The target is a DUF3006 domain-containing protein from Bacillota.

Target sequence: MGDLINYLYHDVIIIDTDNNEWHGHVALFDPSEDNDNGEDSIAIRTPQKKGVLIEFSESEIKSIKKD

Starting nanobody (VHH) sequence, numbered sequentially along the chain: QVQLQESGGGLVAAGGSLRLSCAASGNILSFNGMGWYRQAPGKERELVASITSGGIGIYADSVKGRFTISRDNAKNTVYLAMASLKPEDTAVYYCAALPIRRGEIPEDGLAGVEYWGQGTQVTVSS

All structures and effects on binding described here are computed predictions, not measurements.

In step 1, the predicted effect of changing binder Ser53 to Gln, in CDR2, is that binding gets weaker. Serine hydrogen-bonds to target Glu55 through both backbone and side chain. The variant cannot be placed reliably on the target, so it is only an inference that the longer glutamine fits this arrangement poorly. The starting design remains the baseline, the best design so far, on which each step is made.

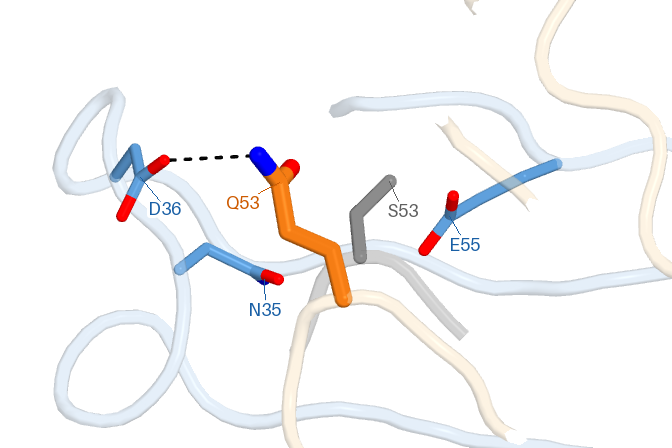
Ser53 to Gln beside target Asn35, Asp36 and Glu55, with the old side chain in gray, the new one in orange and target residues in blue. In every panel, a dashed line is a polar contact in that particular model; the description keeps to bonds found in a majority of the models.

Carrying Ile56 to Thr in CDR2, the binder of step 2 is predicted to bind better than the baseline. Isoleucine rests against target Leu28 and Asp30, whereas threonine keeps the Leu28 contact and hydrogen-bonds to Asp30. Both side chains are β-branched, and the gain plausibly comes from offering the carboxylate a hydroxyl in place of hydrocarbon. Thr56 is carried forward.

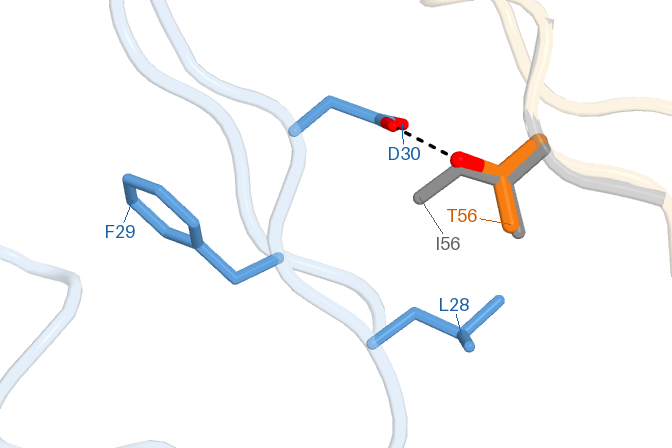
Ile56 to Thr, with target Leu28, Phe29 and Asp30.

If Ile105 to Thr goes ahead in CDR3, as in step 3, the baseline is expected to be the better binder. The backbone hydrogen bond to target Leu53 persists, threonine adds a bond to target Glu55, and binder Arg102 gains contact with target Phe56. The new bond may not repay the loss of nonpolar surface next to Leu53, or the cost of stripping water from polar groups. Ile105 stays.

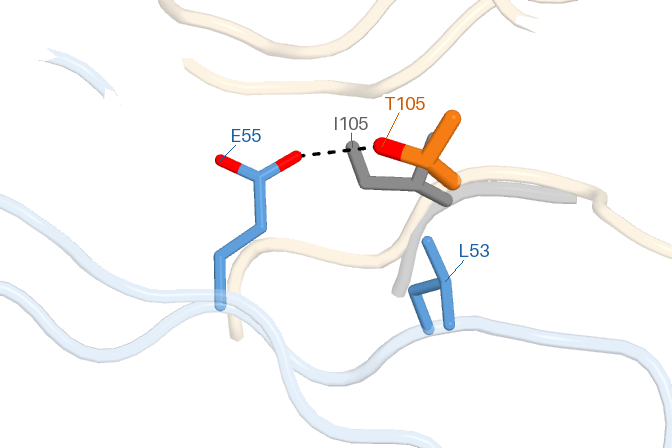
Ile105 to Thr, with target Leu53 and Glu55.

In step 4, the modelled affinity of the Gly103 to Gln variant sinks below that of the baseline. This CDR3 residue pairs its backbone with that of target Glu55 before and after the edit, and glutamine also hydrogen-bonds to Glu60 in a target helix. These contacts do not explain the decline, although pinning down a long, flexible side chain can carry a cost. The edit is dropped.

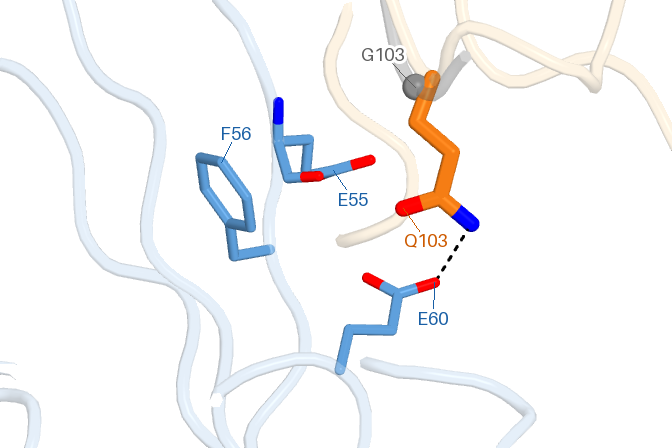
Gly103 to Gln, with target Glu55, Phe56 and Glu60.

Where Ile58 to Tyr is made in CDR2, in step 5, predicted affinity falls steeply. Isoleucine lies against target Leu28, but tyrosine lies against target Leu53, which binder Ile105 now also contacts. The exchange suggests that a compact aliphatic group at Leu28 is worth more than an aromatic ring at Leu53. Ile58 is retained.

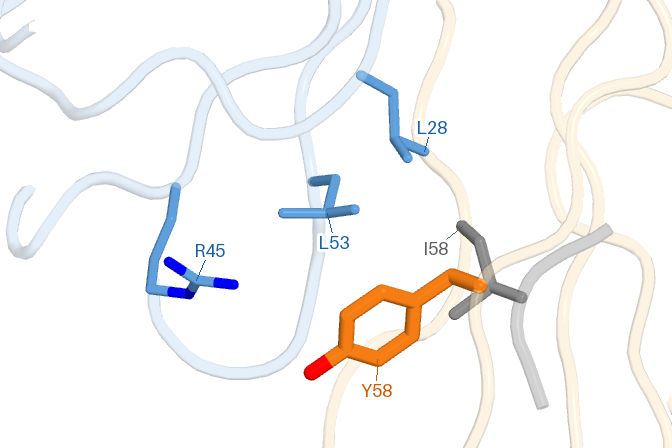
Ile58 to Tyr, with target Leu28, Arg45 and Leu53.

In step 6, Pro106 to Met in CDR3 is predicted to strengthen binding. Both residues only graze target Gly51 and Val52, and binder Arg101 now sits near the like-charged target Lys49, so the contacts offer no clear reason. Removing the proline ring may let the loop settle more easily between binder Ile105 and Glu107, which both bond to the target backbone. Met106 joins the baseline.

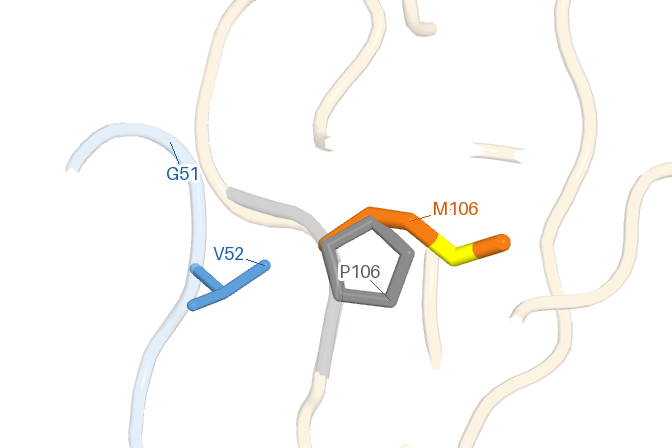
Pro106 to Met, with target Gly51 and Val52.

Carrying Thr56 to Leu, the binder of step 7 is predicted to bind far worse than the baseline. Threonine touches target Leu28 and hydrogen-bonds to target Asp30. Leucine has no hydroxyl to supply that bond, which may explain the loss, but its modelled placement is too uncertain to assign contacts. Thr56 is kept.

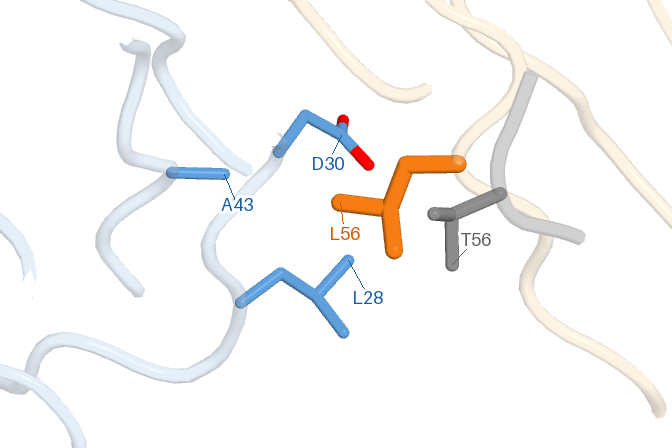
Thr56 to Leu, with the variant laid onto the earlier design's pose beside target Leu28, Asp30 and Ala43.

If Ile58 to Tyr and Gly103 to Gln go ahead together, as in step 8, the baseline is expected to be much the better binder. The original residues contact target Leu28 and the backbone of target Glu55, respectively, and no dependable arrangement emerges for the double variant. Each edit is unfavorable alone on an earlier baseline, and pairing them brings no rescue. Neither is adopted.

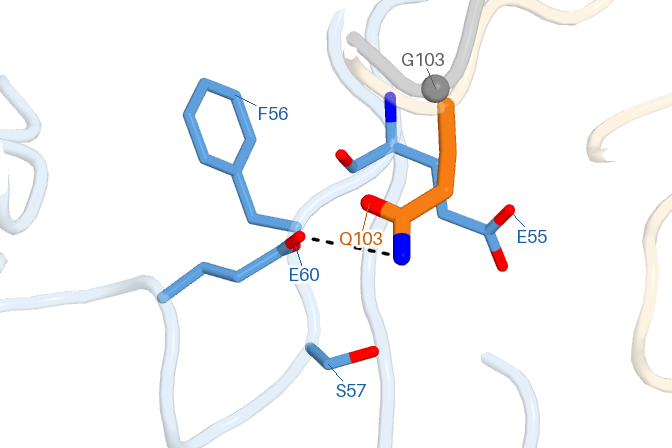
Gly103 to Gln, one of the paired edits, with target Glu55, Phe56, Ser57 and Glu60.

Step 9 combines Leu29 to Phe in CDR1 with Ile100 to Gly in CDR3, and the variant's computed affinity rises above the baseline's. Neither position makes lasting contact with the target, before or after. Binder Arg101 no longer sits close to target Lys49, so altered loop shape and reduced repulsion may contribute. The gain cannot be assigned to either edit alone, and both are carried forward.

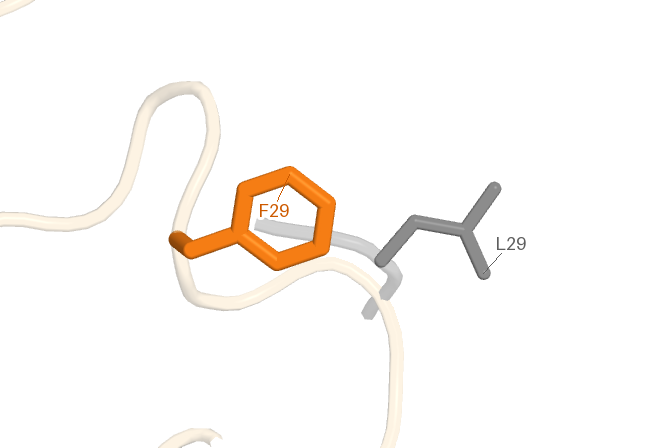
Leu29 to Phe, with the old binder laid onto the new pose and no target residue near enough to draw.

Where Ala111 to Asp is made in CDR3, in step 10, predicted affinity is about preserved. Alanine brushes target Gly51 and Val52, while aspartate finds no consistent partner. Binder Arg102 gains a hydrogen bond to the backbone of target Glu55, without evident net benefit. Position 111 appears peripheral enough to tolerate a charge, and the baseline is unchanged.

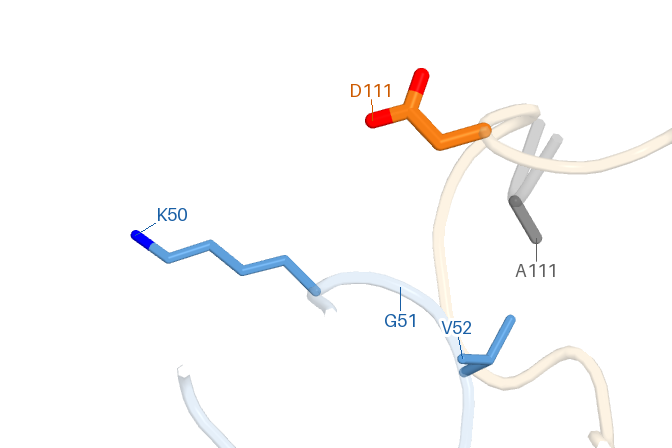
Ala111 to Asp, with target Lys50, Gly51 and Val52.

In step 11, Thr56 to Tyr is expected to weaken binding. The hydrogen bond to target Asp30 gives way to packing against target Leu28. Elsewhere, binder Arg102 gains a bond to the target Glu55 backbone and binder Glu107 loses contact with target Val52. Tyrosine has a hydroxyl, but presumably holds it too far out to serve Asp30. The edit is set aside.

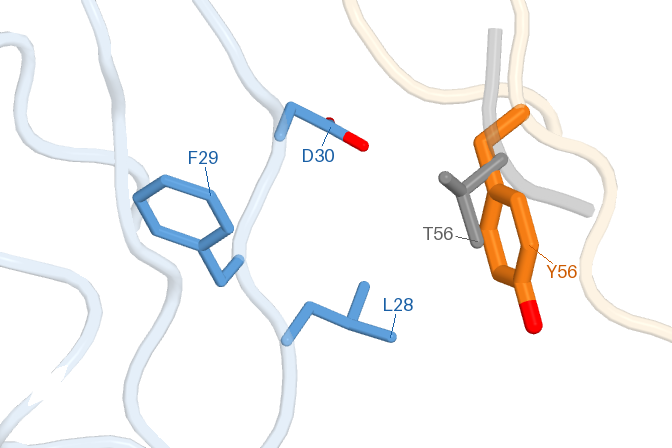
Thr56 to Tyr, with target Leu28, Phe29 and Asp30.

Carrying Arg101 to Pro in CDR3, the binder of step 12 is predicted to bind much like the baseline. Neither residue engages the target steadily, which suggests that the positive charge is dispensable here and that the loop can accommodate a more constrained backbone. The baseline keeps Arg101.

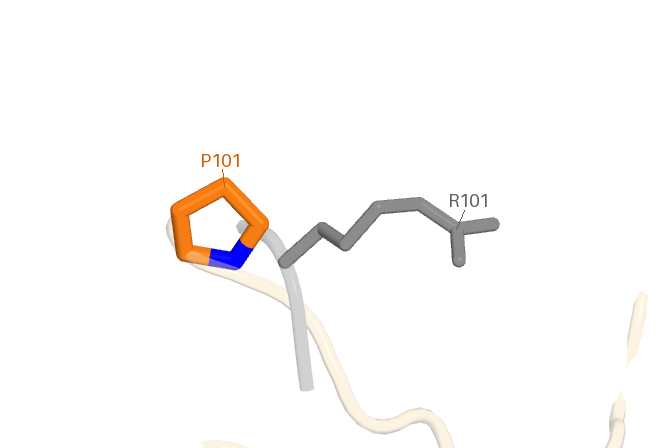
Arg101 to Pro, with no target residue near enough to draw.

If Ser53 to Tyr goes ahead, as in step 13, the baseline is expected to be the better binder by a wide margin. Tyrosine leans on target Asp36, but the backbone and side-chain hydrogen bonds to target Glu55 are gone. Together with the glutamine result, this points to a site that needs a small polar residue. Ser53 stays.

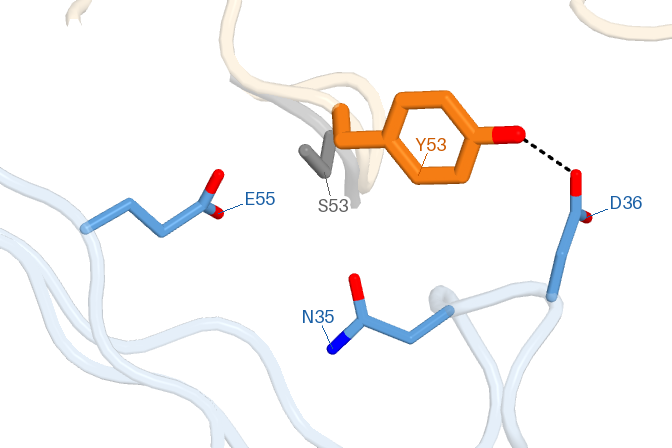
Ser53 to Tyr, with target Asn35, Asp36 and Glu55.

Step 14 pairs Thr56 to Ile with Ala111 to Gly, and modelled affinity sinks far below the baseline's. Isoleucine only skims target Asp30, without the hydrogen bond, while glycine remains as marginal to target Gly51 and Val52 as alanine. Target Val52 gains contact with binder Leu98 and loses it with binder Glu107. The result agrees with the preference for threonine in step 2, but the share due to Gly111 is unresolved. Both edits are discarded.

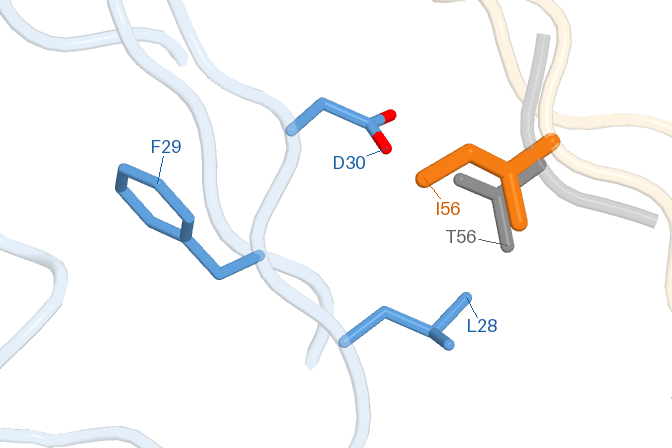
Thr56 to Ile, one of the paired edits, with target Leu28, Phe29 and Asp30.

Where Glu107 to Gly is made in CDR3, in step 15, computed affinity drops sharply. Glutamate forms a salt bridge with target Arg45 and lies against that residue and target Val52 and Leu53. Glycine keeps only the backbone bond to target Gly51, and binder Arg102 and Glu104 both lose contact with target Ile54. The side chain therefore seems to anchor the wider loop as well as matching a charge. Glu107 is retained.

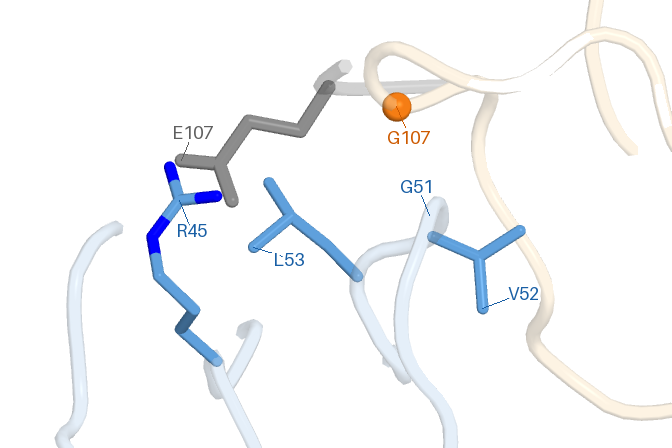
Glu107 to Gly, with target Arg45, Gly51, Val52 and Leu53.

In step 16, the predicted effect of Gly103 to Asn is that binding gets neither stronger nor weaker. Asparagine preserves the backbone bond to target Glu55 and adds packing against it, while binder Glu104 loses contact with target Ile54. These changes may offset each other. Glycine is apparently not essential, although the longer glutamine is less well tolerated. The baseline stands.

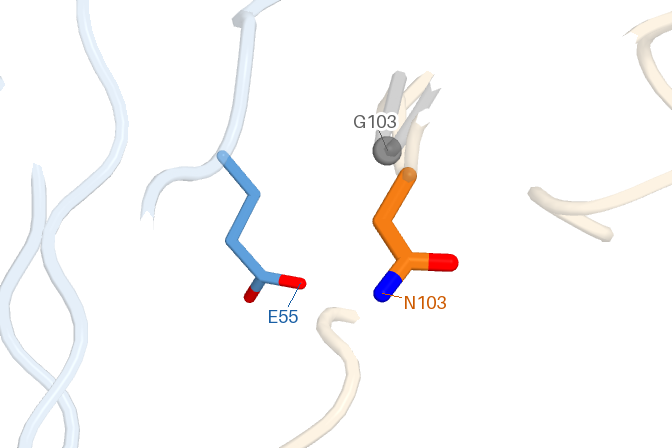
Gly103 to Asn, with target Glu55.

The best design is that of step 9, which carries Leu29 to Phe, Ile56 to Thr, Ile100 to Gly and Pro106 to Met. It is predicted to bind far better than the starting nanobody, and its interface is modelled with confidence.

Final sequence: QVQLQESGGGLVAAGGSLRLSCAASGNIFSFNGMGWYRQAPGKERELVASITSGGTGIYADSVKGRFTISRDNAKNTVYLAMASLKPEDTAVYYCAALPGRRGEIMEDGLAGVEYWGQGTQVTVSS

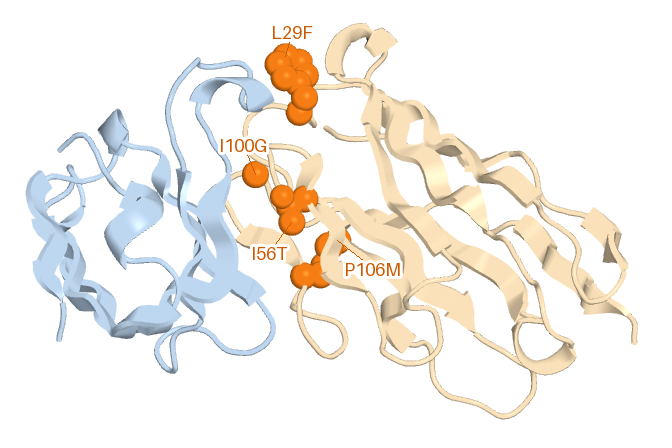
The whole final complex, with the target in pale blue, the binder in pale orange and side chains that differ from the start as orange spheres.

The predictions favor a binder whose CDR3 backbone pairs with target Glu55, Leu53 and Gly51, through positions 103, 105, 107 and 108. Along that stretch they favor glutamate at 107, facing target Arg45, and nonpolar isoleucine at 105, with glycine or asparagine at 103. Binder Glu104 forms a salt bridge with target Lys49, and binder Arg102 covers target Ile54 and Phe56, though neither is tested by an edit. Methionine at 106 and the combination of Phe29 with Gly100 seem to help indirectly, while Pro101 and Asp111 make little difference.

In CDR2, the predictions favor small hydroxyl side chains facing the target's acids, Ser53 at Glu55 and Thr56 at Asp30, with aliphatic Ile58 against target Leu28. The unedited binder residues Thr52, Gly54 and framework Asn73 add hydrogen bonds to target Asp30, Asn35 and Asp36, respectively. The changes to avoid are larger residues at 53, nonpolar or aromatic ones at 56, tyrosine at 58 and removal of the side chain at 107. Glutamine at 103 and threonine at 105 are also disfavored, even though each adds a hydrogen bond.